# Minibinder substitutions against a YkgJ family cysteine cluster protein

This site posed a mixed chemical problem: a binder had to cover aromatic and small nonpolar side chains while accommodating exposed backbone groups and acidic helical surfaces. The target was a YkgJ family cysteine cluster protein from Phycisphaerales, possibly a single domain of it.

Target sequence: MTSDADLCRVWLEALRDERLVAELGSIYADIESQVLDREPVCTASGRCCHFERFGHRLYVTGLEAAYALDRRPKSRSAECAQIQNASDAGTCPFQVGRLCGIHPVRPAGCRVFFCDDSAALWVNALAEVACDRIKAVHDRFEIEYRYMEWRAMLGMFAQTGVATEPKLPVVFEPADPFVPLSVRREGPSSGG

Starting 64-residue binder: QPFFMFNEAYLRRFKKEMPERERKEILKLMKEAESADSETQYKLRKKIRRILRAFLERRERRNQ

Predicted structure:
């Protein structure tokens, strides 16, 4: 009854509902607020983007994946080949060096991953609350629920082609031509 | 085999501290989740998180 293309289309179309997007954004904002309040020791190490090497996998829902794909910078390819290469390497296809190439729109699991074992209790609690709230968004808006490994979910979108069509405007771009030089990528270290 | 970022990382990190009964239950639930539909997977993984939380709470109290 429901094909993979239909599922991907449902999840992407759901993002046209501003109320749904606001609720998802509220969940992500609450995660960010709690993380900032706790000031975890873990720095940007890239370990959350290395799955098999560090013995973990990222699981996501359809809405999380659709949000990331719809709002990602245009330069961040999500084609079948990139996903397969990342799977072969045991990593996330959006890893750029030690950084996440889709950081502002990354799934909840990427927002609650830290290397510091002293954070384990509050991170586990935060992750449980986030998963429950995202499930509730699916239920409240009557969106078909899938909970799948990240690269498998991305593969579903890539194989159907639903998410690869250009959408305008994009929420985040790699560079904004109106951004002052003092805030560009190379500016912070030089003081700009 | 696929692992959950939250559950598997904690199981690996605390393997020697976790009571055998709880570790076995988590592994059983993980195996059941691998073949379950998404709704059942969600419920099973939620149960795994609650077992981990209870352990982590006891561990934190012990380290006080």

Every structure and binding outcome here came from prediction, not measurement. Each mutant was made from the incumbent, the best binder so far, and its substitutions were carried forward only if it ranked higher.

## Gln1 to Thr, Tyr10 to His, Glu39 to Asp, Glu57 to Asp

Binder Gln1 grazed target Arg57, Tyr10 hydrogen-bonded to target Ala120, Glu39 paired with target Lys135, and Glu57 touched target Leu121. Predicted binding was weaker. The mutant could not be placed reliably, leaving the cause unresolved.

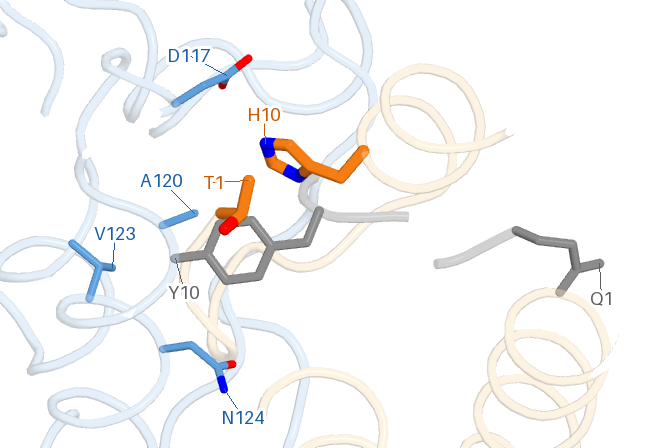
Gln1 to Thr and Tyr10 to His, overlaid on the earlier pose near target Ala120 and Asn124, with old side chains gray, new ones orange and target residues blue. Each close-up shows one of several predicted models, with close polar atoms joined by dashes; the discussion ignores those that don't recur across predictions.

## Pro2 to His, Arg53 to Gln, Glu60 to Ala

Binder Pro2 and Glu60 grazed target Tyr59 and Leu121, respectively, and Arg53 formed a salt bridge with target Glu128. The substitutions were predicted to be tolerated. His2 met target Ala127 and Cys131, and Gln53 hydrogen-bonded to target Asn124, perhaps offsetting the lost bridge.

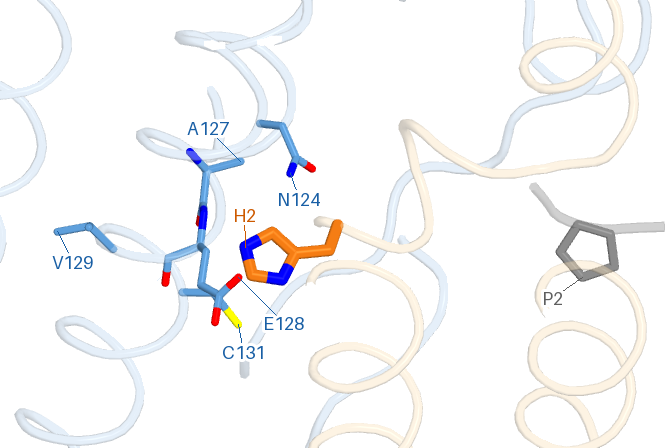
Pro2 to His, overlaid on the new pose near target Ala127 and Cys131.

## Pro2 to Met, Ser38 to Glu

Binder Pro2 skimmed target Tyr59, while Ser38 rested against target Tyr145. The ranking was essentially unchanged. The Met2 backbone bonded to target Tyr147 and Glu38 met target Arg146, possibly balancing contacts lost elsewhere.

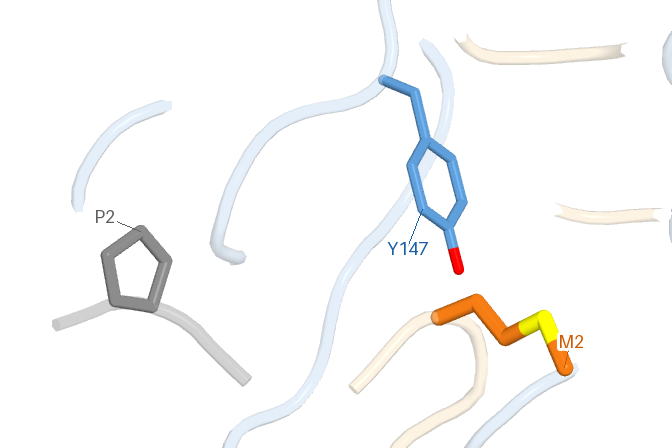
Pro2 to Met, overlaid on the new pose beside target Tyr147.

## Arg53 to Gln

Binder Arg53, salt-bridged to target Glu128, was replaced alone. Predicted binding held steady. Gln53 hydrogen-bonded to target Asn124, and binder Lys46 took up pairing with Glu128, which may have made the arginine dispensable.

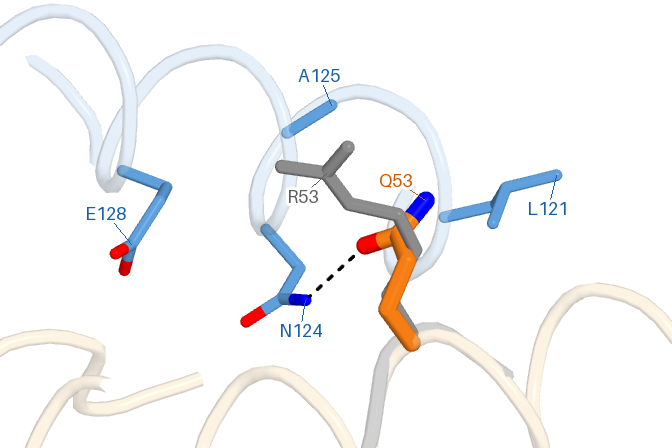
Arg53 to Gln beside target Asn124 and Glu128.

## Arg13 to Ala, Arg49 to Tyr, Arg50 to Thr

Binder Arg13 engaged target Asp117 and the Phe114 backbone, Arg49 lay against target Glu128, and Arg50 had no stable partner. This mutant ranked higher and became the incumbent. In a shifted pose, Tyr49 covered target Ala127, Glu128 and Cys131 and bonded to the Ala127 backbone, while Ala13 and Thr50 made no lasting contact. A ring plausibly suited this partly nonpolar patch, although its effect was not isolated.

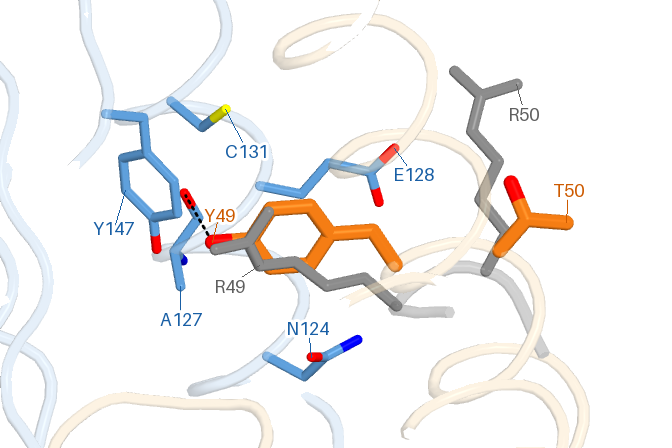
Arg49 to Tyr and Arg50 to Thr near target Ala127, Glu128 and Cys131.

## Phe4 to Ser, Ala13 to Arg, Thr50 to Arg, Arg59 to Trp

Binder Phe4 contacted target Cys48, His56 and Phe113, Ala13 and Thr50 lacked partners, and Arg59 paired with target Asp117. The combination was predicted to be advantageous and was retained. Restored Arg13 and Arg50 formed salt bridges with target Asp117 and Glu128, respectively, Trp59 leaned on Asp117, and Ser4 only brushed target Arg57 and Tyr59. Better charge pairing may have contributed.

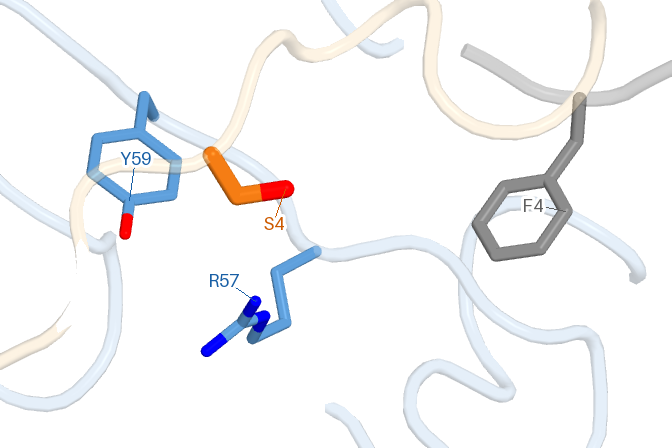
Phe4 to Ser, overlaid on the new pose near target Arg57 and Tyr59.

## Gln1 to Glu, Tyr10 to Phe, Arg45 to Lys, Lys46 to Arg

Binder Gln1 was unengaged, Tyr10 bonded to the target backbone at Ala120 and Asn124, Arg45 bonded to target Tyr145, and Lys46 bridged target Glu128 and Asp132. Predicted binding was far weaker. No dependable pose emerged, but removing a hydroxyl and reshaping two cations may have disrupted polar contacts.

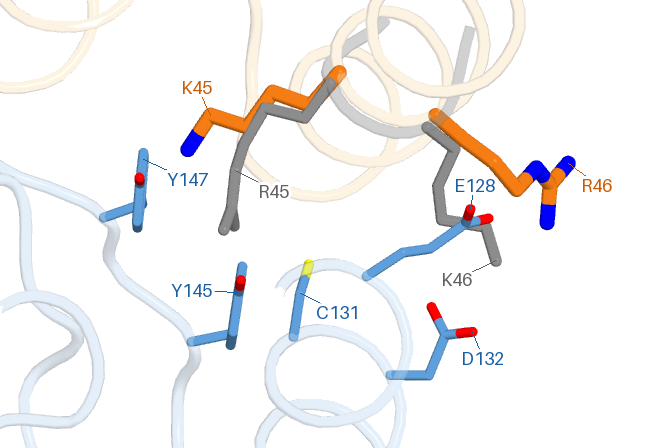
Arg45 to Lys and Lys46 to Arg, overlaid on the earlier pose near target Glu128, Asp132 and Tyr145.

## Phe6 to Ser

Binder Phe6 sat against target Gly109 and Val112. Serine was predicted to boost binding and was carried forward. It hydrogen-bonded to the backbone of target Arg57, while binder Glu8 gained a bond to target Tyr59. A small polar side chain probably suited this loop backbone better than a bulky ring.

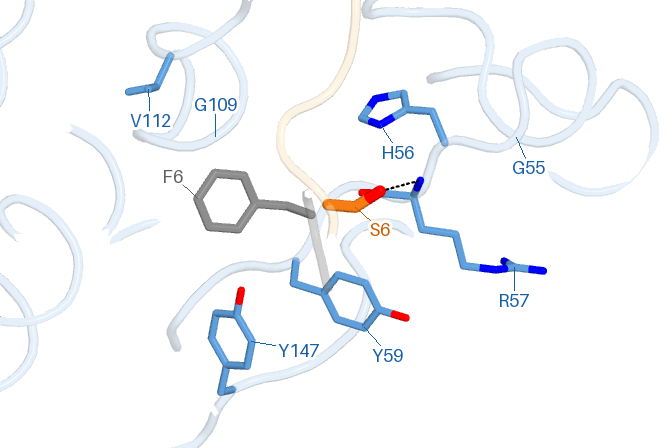
Phe6 to Ser among target Arg57, Tyr59, Gly109 and Val112.

## Leu56 to Tyr

Binder Leu56 nestled against target Ala120, Leu121 and Asn124. The mutant ranked far lower. Its placement was uncertain, but tyrosine was probably too large for the space that leucine filled.

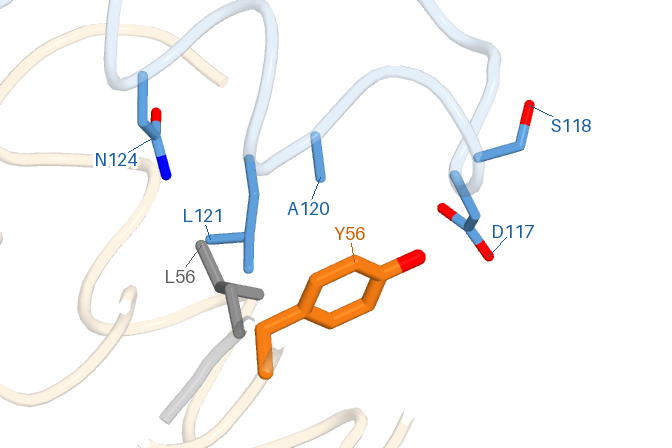
Leu56 to Tyr beside target Ala120, Leu121 and Asn124.

## Pro2 to Gln, Phe14 to Lys

Binder Pro2 lightly touched the target around Cys42 and Cys48, and Phe14 covered target Ala120. The pair was predicted to be very damaging. Lys14 gained a salt bridge to target Asp117, but the pose shifted, Gln2 merely grazed target Glu52, and binder Glu8 lost its hydrogen bond. The new charge pair apparently could not compensate.

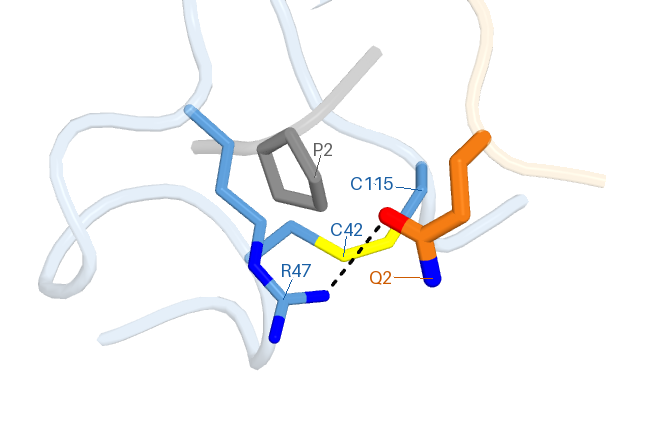
Pro2 to Gln, overlaid on the new pose near target Cys42, Arg47 and Cys115.

## Arg12 to Leu, Glu39 to Arg, Lys46 to Ser, Glu60 to Arg

Binder Arg12 touched target Gly55, Glu39 paired with target Lys135, Lys46 bridged target Glu128 and Asp132, and Glu60 met target Leu121. These changes were predicted to diminish binding sharply. Without a reliable pose, lost salt bridges remained only a plausible explanation.

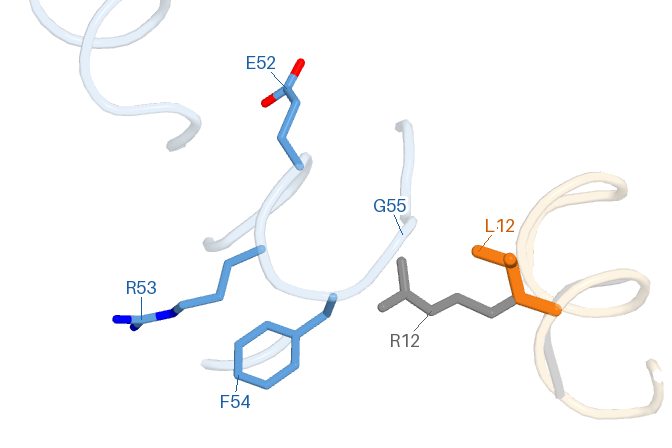
Arg12 to Leu, overlaid on the earlier pose near target Phe54 and Gly55.

## Gln1 to Arg, Glu39 to Met, Arg50 to Gln

Binder Gln1 and Arg50 grazed target Cys42 and Glu128, respectively, while Glu39 paired with target Lys135. The mutant ranked far below the incumbent. It had no trustworthy pose, though losing the charge opposite Lys135 may have mattered.

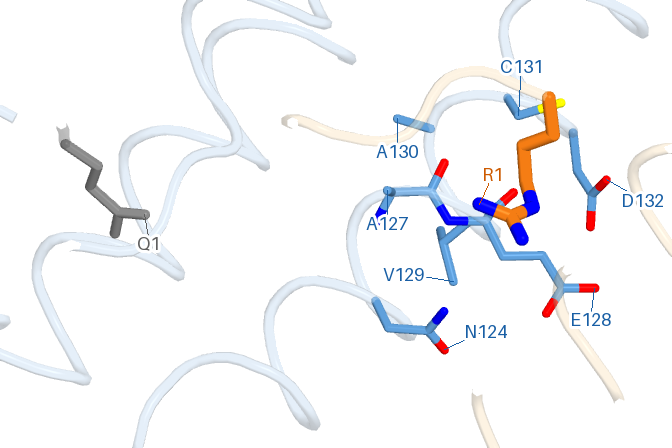
Gln1 to Arg, overlaid on the earlier pose with target Ala127, Glu128 and Cys131.

## Tyr10 to Gln, Tyr49 to Arg, Arg53 to Gln, Trp59 to Arg

Binder Tyr10 contacted target Phe114, Ala120 and Asn124, and Tyr49 covered target Ala127, Glu128 and Cys131. Binder Arg53 paired with target Glu128, and Trp59 lay on target Asp117. Predicted binding was weaker. Gln10 and Arg59 made only marginal contact, Arg49 missed target Cys131, and Gln53 lacked the salt bridge, suggesting a cumulative loss.

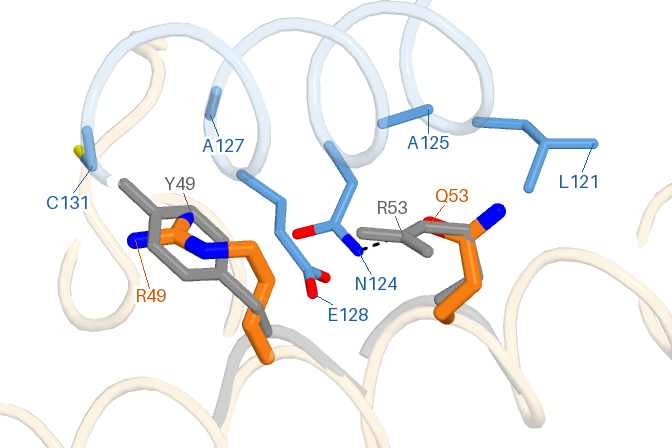
Tyr49 to Arg and Arg53 to Gln near target Asn124, Glu128 and Cys131.

## Glu8 to Gln, Lys46 to Ser

Binder Glu8 hydrogen-bonded to target Tyr59, and Lys46 paired with target Glu128 and Asp132. The substitutions were predicted to be severely damaging. No credible pose was found, but serine could replace neither salt bridge, making it the likelier cause.

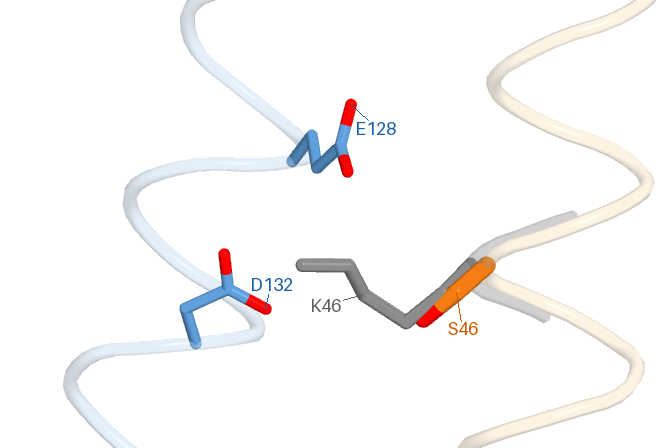
Lys46 to Ser, overlaid on the earlier pose beside target Glu128 and Asp132.

## Arg13 to Leu, Glu60 to Trp

Binder Arg13 paired with target Asp117, and Glu60 rested on target Leu121. Predicted binding was much weaker, and the pose was unresolved. Because an earlier incumbent had managed without Arg13, losing that salt bridge seemed an incomplete explanation.

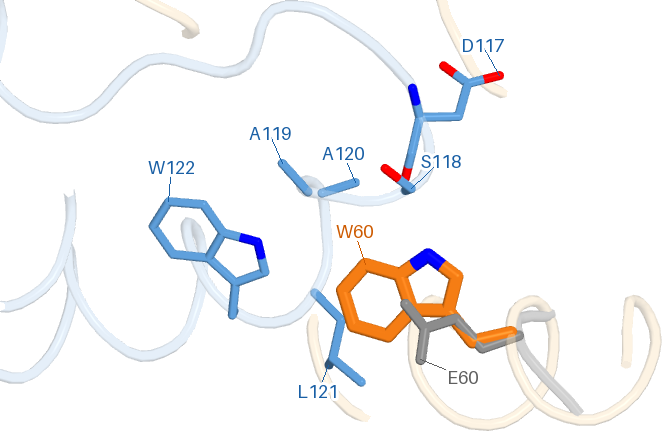
Glu60 to Trp, overlaid on the earlier pose near target Asp117 and Leu121.

## Glu8 to Gln, Tyr10 to Gln

Binder Glu8 bonded to target Tyr59, while Tyr10 engaged target Phe114, Ala120 and Asn124. Predicted binding was stronger, and the mutant became the incumbent. Gln8 touched target His56 and bonded to the target Arg57 backbone, and Gln10 kept the bond to the target Ala120 backbone. The pose shifted, bringing binder Gln1 and Pro2 onto target Tyr59. Neutral amides may have favored this arrangement, although each substitution had also appeared in a lower-ranked mutant.

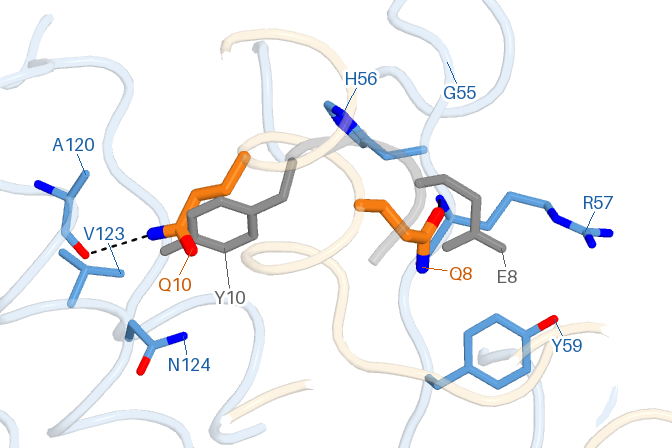
Glu8 to Gln and Tyr10 to Gln near target His56, Arg57 and Ala120.

## Gln10 to Leu, Ala33 to Gly, Arg53 to Gln, Trp59 to Tyr

Binder Gln10 bonded to target Ala120, Ala33 had no stable partner, Arg53 paired with target Glu128, and Trp59 touched target Asp117. The mutant ranked far lower. Leu10 kept contact without the hydrogen bond, Gln53 retained only a bond to target Asn124, and binder Tyr59 was disengaged. These losses may have added up, and glycine may have loosened its helix.

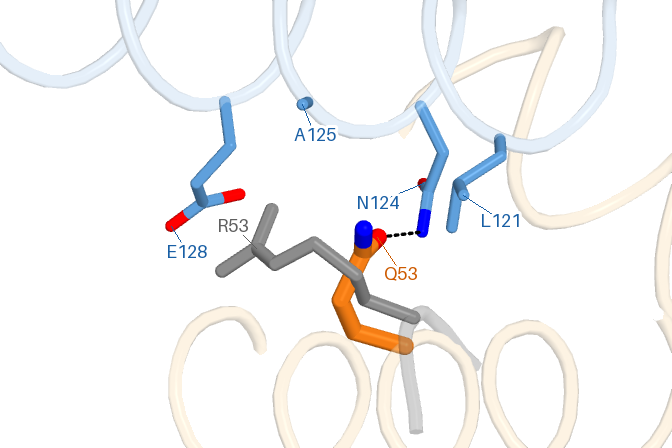
Arg53 to Gln near target Leu121, Asn124 and Glu128.

## The resulting design and the target's preferences

The best design overall was: QPFSMSNQAQLRRFKKEMPERERKEILKLMKEAESADSETQYKLRKKIYRILRAFLERWERRNQ

It carried Phe4 to Ser, Phe6 to Ser, Glu8 to Gln, Tyr10 to Gln, Arg49 to Tyr and Arg59 to Trp. It ranked far above the start, with a confidently predicted interface.

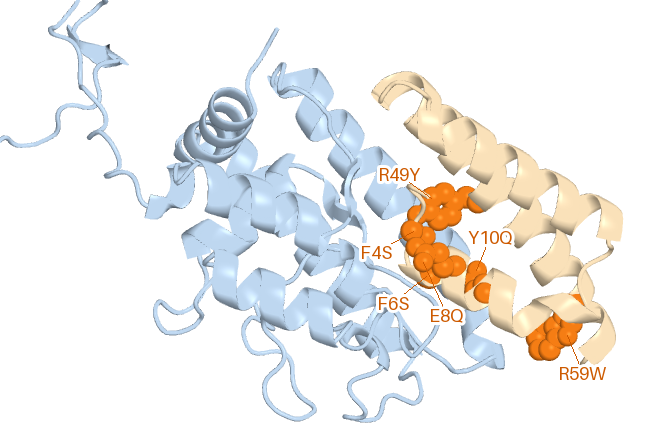
The final complex, with the target pale blue, the binder pale orange and side chains differing from the start as orange spheres.

Near the binder's N-terminus, the predictions favored serines at positions 4 and 6 and backbone-binding glutamines at 8 and 10, although only Ser6 was tested alone. Nonpolar contact came from binder Met5 among target Phe51, Leu58 and Phe113, and from Phe14 on target Ala120. Along the binder's third helix, they favored Tyr49 over target Ala127 and Cys131, Leu56 against target Leu121, and Trp59 beside target Asp117.

The favored charge pattern placed binder Arg13 opposite target Asp117, Lys46 between target Glu128 and Asp132, and Glu39 opposite target Lys135. Binder Arg50 and Arg53 also paired with target Glu128, though glutamine at 53 was tolerated in the starting design. The predictions argued most directly against tyrosine at binder position 56. They also disfavored replacing Lys46 or Glu39, or making position 10 nonpolar, but that evidence came only from combined substitutions.